The binder covers an exposed strand at the C-terminal end of 5-hydroxyisourate hydrolase from Vibrio, along with the loop leading into it and a few neighbouring side chains. This surface offers backbone groups for strand pairing and tyrosine rings for packing.

Target sequence: MPTISCHVLDTAQGLPAPNIDVSLFVLGQQQPIATGITDIDGRVVLDTSNQSIESNTLQLRFYTADYCLAQYKSAFYPFVDVHFTVDPEQRYHIPLLLSPYAYSTYRGS

Starting minibinder, 76 residues: QPAAFARANREHLRAMLRNLKRALKAIEEDESEDFVFTQVLSDENAYLQFDFSGSKEEVKREMEALIKELEEFLAQ

Computed backbone of the complex, before any changes:
Amino acid sequence: MPTISCHVLDTAQGLPAPNIDVSLFVLGQQQPIATGITDIDGRVVLDTSNQSIESNTLQLRFYTADYCLAQYKSAFYPFVDVHFTVDPEQRYHIPLLLSPYAYSTYRGS
Amino acid sequence: QPAAFARANREHLRAMLRNLKRALKAIEEDESEDFVFTQVLSDENAYLQFDFSGSKEEVKREMEALIKELEEFLAQ
């Protein structure tokens, strides 16, 4: 089971982005296999320990709208989706660099 | 040069430039050999998406080229 962690940074304010709901899906499935909420440091770990993953393609969904409405009085993105491939037993860290109308994400291997 | 720069809001483009520079620094400091990087800007008038993958040096080179084009556009 891969270990998935996320870190959301509000690049417009230069601050972590707390209280963002994050869901992890196997590509093509409607129900998330893990969910979480970013903490005061903008971090969350998604627990996949109870899941059997047959696909190596996962999707994160960051529900950024409420955060953006509270901070910028507008929410252009209803959510942000990031797709990535995984190997079992690997650790993945997925940062999201968020601003009102732009975002960046990256990962290394 | 993306023609969509002219359609996008200039302040949103400046935010994208900041995101790119922060991400480039983070990638430079990361020990990984290969990267996948995505940059999105979406506003009422424009949608921009850039996806770079490959070795660290290849991804950095593409990000630097994008930064340069964006800086040149914004300087006009």

The binder's first strand, residues 33 to 43, pairs with the target from S109 back to Y101. Its second helix lies alongside, reaching target L9, T11, Y101 and Y106. All structures and effects on binding described here are computed predictions, and none has been measured. Each mutant is made from the current lead, initially the starting design, and is compared with it.

## Mutant 1: N19V

N19V is flagged as probably binding more loosely than the current lead. On the binder's helix, N19 hydrogen-bonds to target T11 and rests against it. Valine instead touches target L97, A102, Y103 and S104, while binder Q39 loses its hydrogen bond to target S104. The added nonpolar contact apparently cannot replace the polar interactions, and N19 stays.

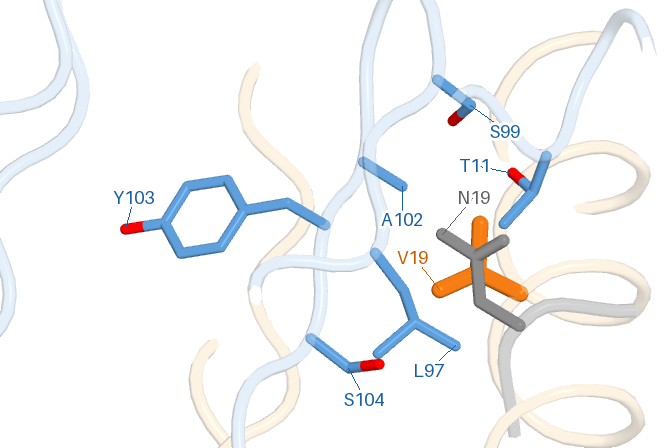
N19V is shown with the old side chain in gray, the new one in orange and target residues, including T11, L97 and S104, in blue. These views use one predicted model apiece and draw its polar contacts as dashes; only those that persist from model to model count as bonds in the text.

## Mutant 2: A26I, F37Y, L41I

Introduce A26I, F37Y and L41I, and the result is a large decline in predicted binding. Helix position 26 still meets target Y106, and strand position 41 still meets target A102. Y37 keeps the phenylalanine's packing and adds a hydrogen bond to target S104, which also gains one from binder N19 but loses that from Q39. Binder V36 stops packing against target R107. These exchanges do not clearly explain so large a loss, and the set is discarded.

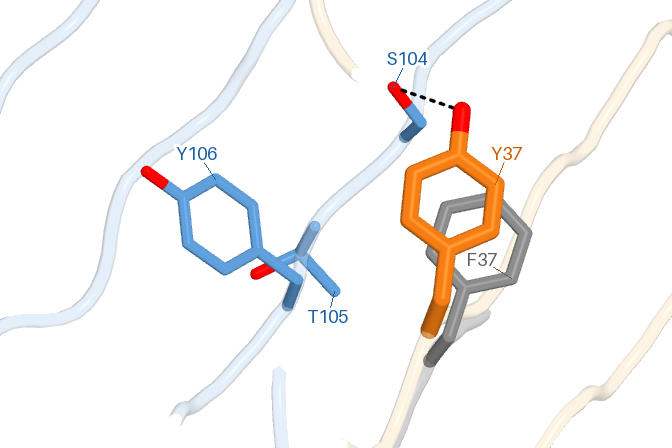
F37Y is shown beside target S104, T105 and Y106.

## Mutant 3: V40G

By the model's reckoning, the V40G mutant is a far weaker binder than the current lead. Both residues pair with the backbone of target Y103, but only valine also packs against that residue. Glycine removes the side chain and makes the strand more flexible, and either effect could contribute. V40 is retained.

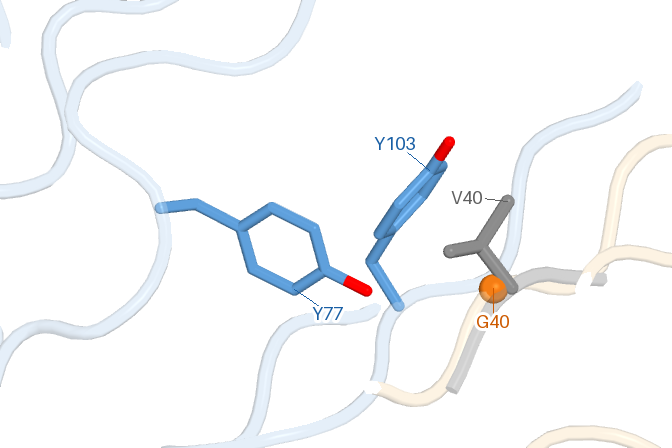
V40G is shown with target Y77 and Y103.

## Mutant 4: A23E

A23E probably leaves the binder holding the target much less tightly. The small helix alanine only grazes target L97, whereas glutamate presses against both L97 and Y106. Binder N19 also leaves target T11 for S104, and binder V36 loses its packing against target R107. A charge between largely nonpolar side chains is likely costly, because it sheds water without finding a countercharge. Alanine stays.

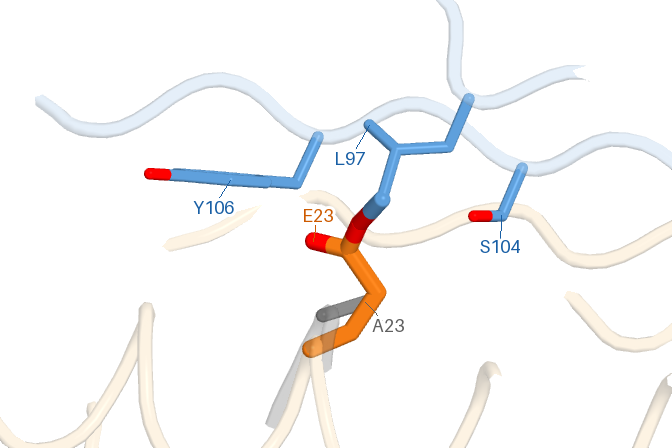
A23E is shown among target L97, S104 and Y106.

## Mutant 5: A23M, D34Q, F35D

The combination of A23M, D34Q and F35D is flagged as probably far looser in binding. In the lead, A23 sits near target L97, D34 pairs with the backbone of target S109, and F35 lies across target Y106, R107 and G108. The mutant cannot be placed reliably on the target, so its contacts are unknown. Trading an aromatic ring for a charge is a plausible cause, but is not isolated here. The lead is unchanged.

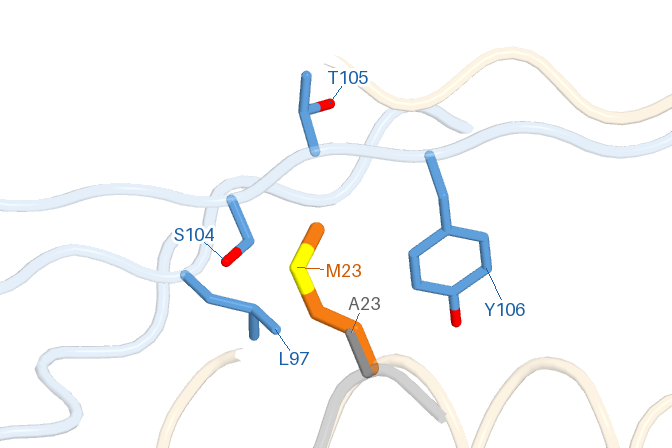
A23M is shown near target L97 and Y106, with the mutant laid onto the earlier design's pose.

## Mutant 6: I27V

Introducing I27V brings a decline in predicted binding. Both side chains reach from the helix to target Y106, and binder N19 gains a hydrogen bond to the backbone of target A102. Valine is one carbon smaller and may cover the tyrosine less well, although the contact itself survives. I27 is kept.

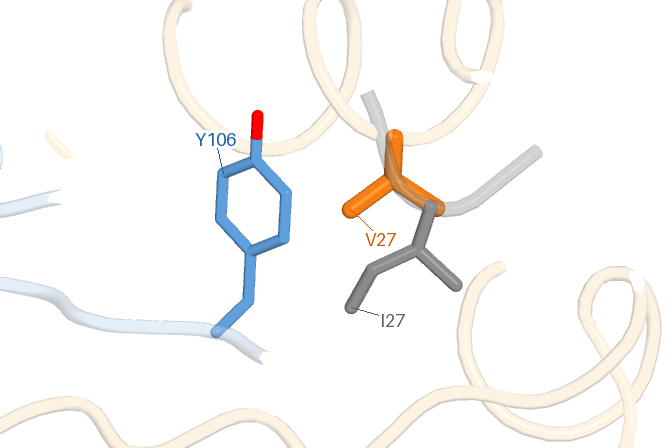
I27V is shown against target Y106.

## Mutant 7: Q39G

As the model reckons it, the Q39G mutant is a stronger binder than the current lead. The strand glutamine hydrogen-bonds to target S104 and the backbone of Y103, both of which glycine scarcely reaches. Meanwhile, binder N19 gains packing against target L97, and binder A23 meets target Y106 as binder F35 leaves it. Removing the side chain may let the helix settle differently, and its hydrogen bonds appear dispensable. This mutant becomes the current lead.

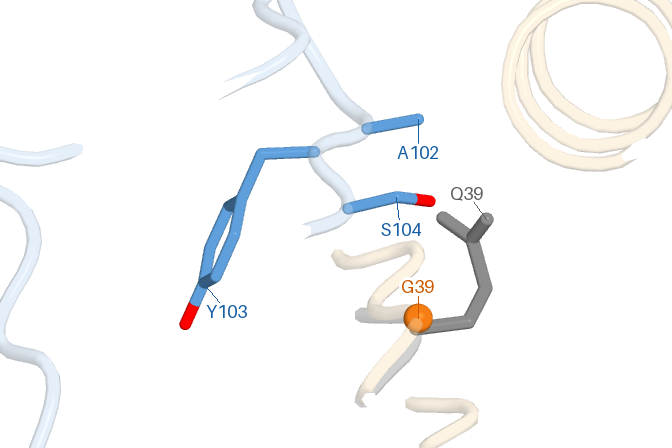
Q39G is shown with target A102, Y103 and S104.

## Mutant 8: E33S

E33S probably leaves the binder holding the target about as tightly as before. At the start of the binder's strand, either residue makes the same backbone hydrogen bond with target S109. That bond needs no particular side chain, which would explain why losing the charge matters little. The lead keeps E33.

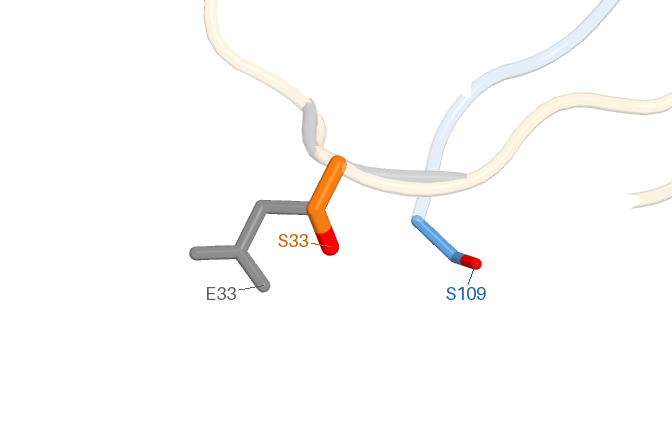
E33S is shown next to target S109.

## Mutant 9: E33R, V36P, F37Y

Together, E33R, V36P and F37Y are flagged as probably loosening binding greatly. Proline has no amide hydrogen, and position 36 loses its backbone pairing with target R107 while still touching it. Y37 hydrogen-bonds to target S104 but no longer meets Y106. The binder shifts, and its residues 32 to 34 lose their hold on target G108 and S109. Disruption of the strand by proline is a reasonable inference, though the other substitutions may contribute. None is kept.

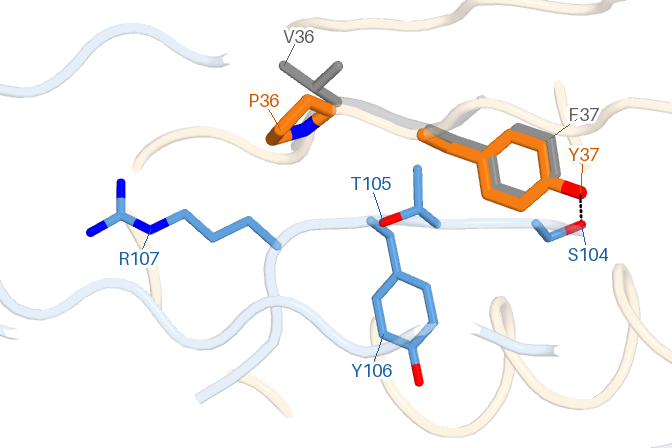
F37Y and V36P are shown along target S104 to R107.

## Mutant 10: L41F

Introduce L41F and predicted binding improves. In the current lead, this strand leucine only brushes target Y101 and A102, whereas phenylalanine packs against Y101. Binder M16 now meets target A102, and binder N19 hydrogen-bonds to target S104 and the L97 backbone. The aromatic contact and these adjustments seem to outweigh the contacts lost by binder R18, A23 and F35. The new lead carries G39 and F41.

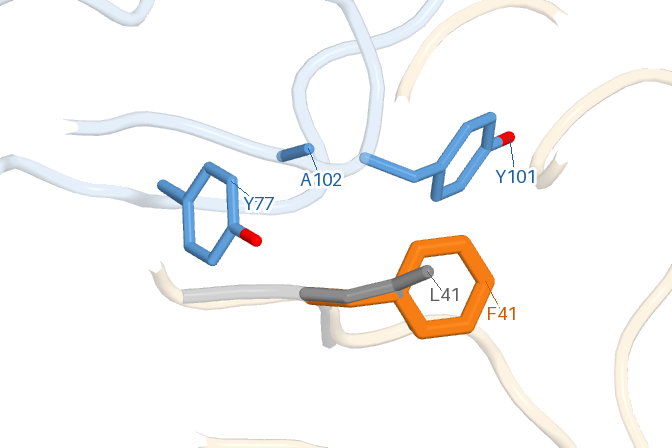
L41F is shown with target Y77, Y101 and A102.

## Mutant 11: F37K, D43S, E44Q

In the model's estimation, the mutant with F37K, D43S and E44Q is a far weaker binder. In the lead, F37 rests against target S104, D43 meets target Y101, and loop residue E44 lies at the fringe of target F76. No dependable arrangement emerges for the mutant complex. Lysine may suit the ring's packing site poorly, but its effect cannot be separated from the others. All three are dropped.

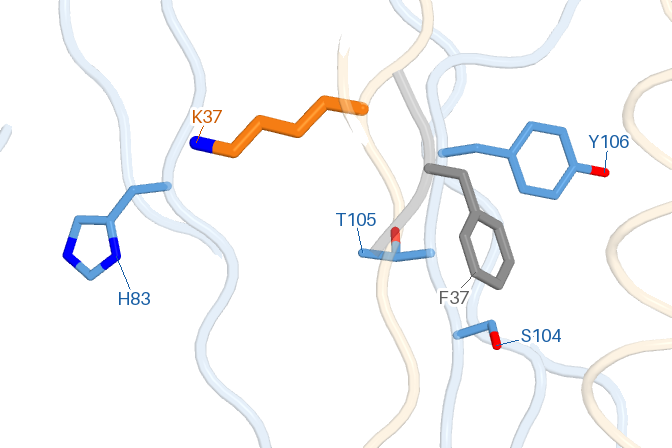
F37K is shown with target H83, S104, T105 and Y106.

## Mutant 12: A15E, G39Q, F41V

A15E, G39Q and F41V probably leave the binder gripping the target more tightly. On the helix, A15 hardly reaches target S99 and P100. Glutamate packs against both and against Y101, and hydrogen-bonds to S99 and the backbone of target Y101 and A102. A carboxylate is well suited to a turn presenting hydroxyl and amide donors.

The restored Q39 bonds to the backbone of target Y103, and V41 touches target A102 in place of Y101. Binder N19 trades its bonds to target L97 and S104 for one to A102, while binder F35 and V36 gain packing against target R107. E15 is an attractive explanation, but is never tested alone. All three substitutions pass into the current lead.

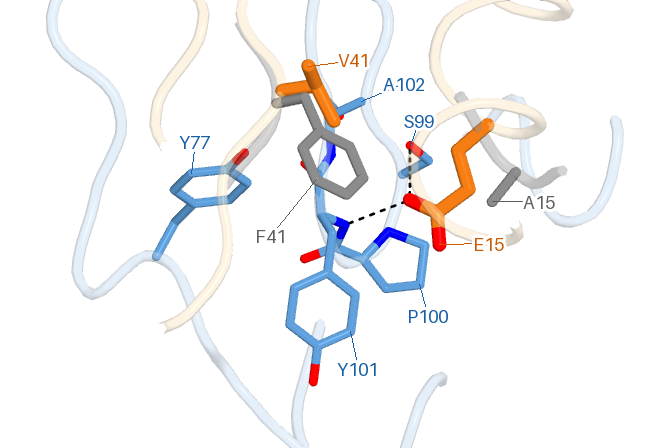
A15E and F41V are shown around target Y77 and S99 to A102.

## Mutant 13: V36Y

V36Y is flagged as probably indistinguishable from the current lead. Tyrosine, like valine, pairs with the backbone of target R107 and packs against that residue. Both are comfortable in a strand, and the larger ring finds no additional partner. V36 remains.

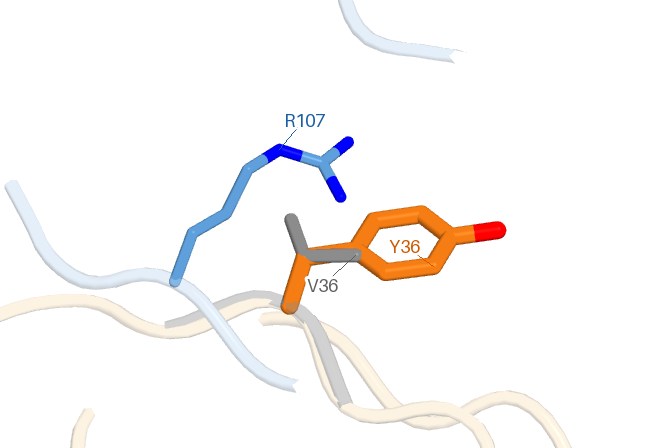
V36Y is shown beside target R107.

## Mutant 14: Q39L

Introducing Q39L produces no appreciable shift in predicted binding. Leucine gives up the hydrogen bond to the backbone of target Y103 and packs against S104. Binder N19 rearranges its hydrogen bonds, and binder E15 loses its bond to target S99. The exchanges seem to balance, again suggesting that position 39 need not be polar. The lead keeps Q39.

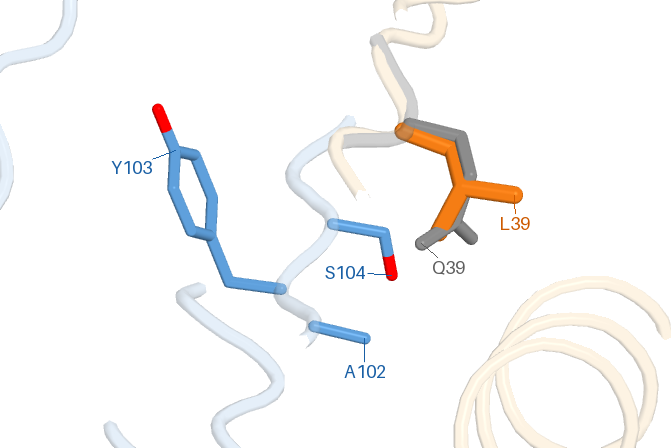
Q39L is shown with target A102, Y103 and S104.

## Mutant 15: I27W, V36W, V40L

By the model's reckoning, I27W, V36W and V40L make a far weaker binder. Each position keeps its contacts and adds more: W27 bonds to the backbone of target R107, W36 reaches target F84, Y92, I94 and Y106, and L40 meets target Y77. However, binder H12 leaves target Y101, and binder E15 loses packing against target S99 and P100 while engaging T11. The added bulk may displace the helix from the loop. The set is discarded.

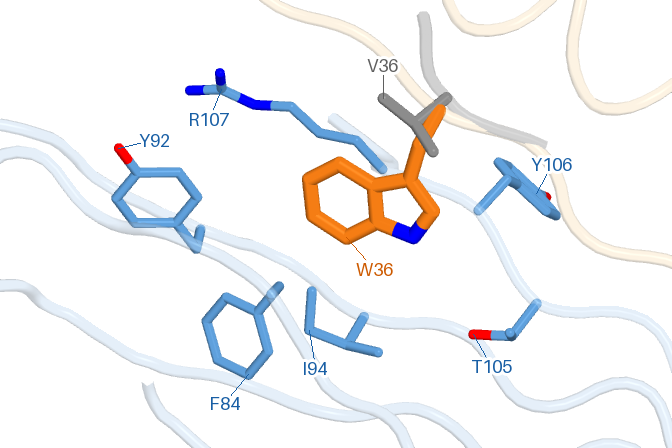
V36W is shown among target F84, Y92, I94, Y106 and R107.

## Mutant 16: E15F, S32N, F37R

E15F, S32N and F37R probably leave the binder attached much less tightly. In the lead, E15 engages target S99 to A102, loop residue S32 touches target G108 and S109, and F37 covers target S104 and Y106. The mutant's placement is too uncertain to assign contacts. Phenylalanine cannot reproduce the glutamate's hydrogen bonds, and arginine brings charge to a packing site, so either could contribute. The lead stands.

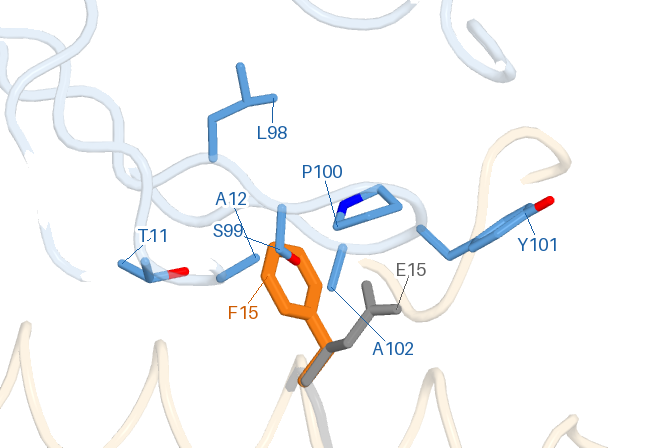
E15F is shown near target T11 and S99 to A102, with the mutant laid onto the earlier design's pose.

## What the target asks of a binder

The best design is mutant 12. It differs from the start only by A15E and L41V, since position 39 returns to glutamine. It is predicted to bind far better than the starting design, and its interface is modelled with confidence.

Final sequence: QPAAFARANREHLREMLRNLKRALKAIEEDESEDFVFTQVVSDENAYLQFDFSGSKEEVKREMEALIKELEEFLAQ

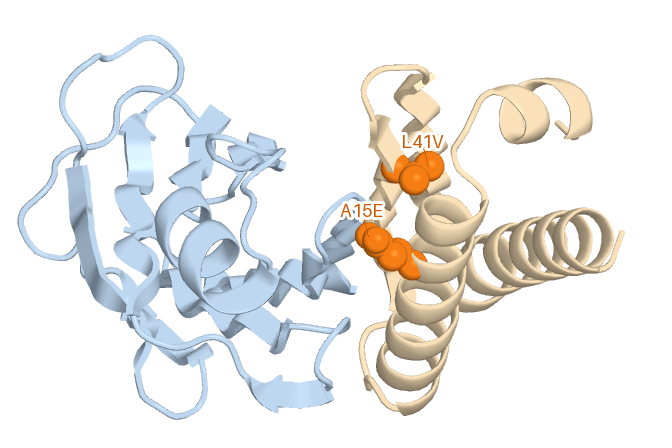
The final complex is shown with the target in pale blue, the binder in pale orange and the side chains that differ from the start as orange spheres.

The predictions favor an unbroken binder strand, paired with the target backbone through positions 33, 34, 36, 38, 40 and 42. Nonpolar side chains support it: V40 against target Y103, and A26, I27, F35 and F37 around target Y106. On the helix, they favor polar side chains where the target offers hydrogen bonds, with N19 at target T11 and, on the evidence of combined substitutions, E15 at target S99 to A102.

Other binder positions are more permissive. Position 33 accepts serine, 36 accepts tyrosine, and 39 accepts glycine, glutamine or leucine in the backgrounds tried, while both phenylalanine and valine at 41 appear in improved leads.

The predictions disfavor trimming I27 or V40, replacing N19 with valine, and placing glutamate at 23. Combined mutants also caution against proline in the strand, charge at 35 or 37, and enlarging several packing residues at once, even when that adds contacts.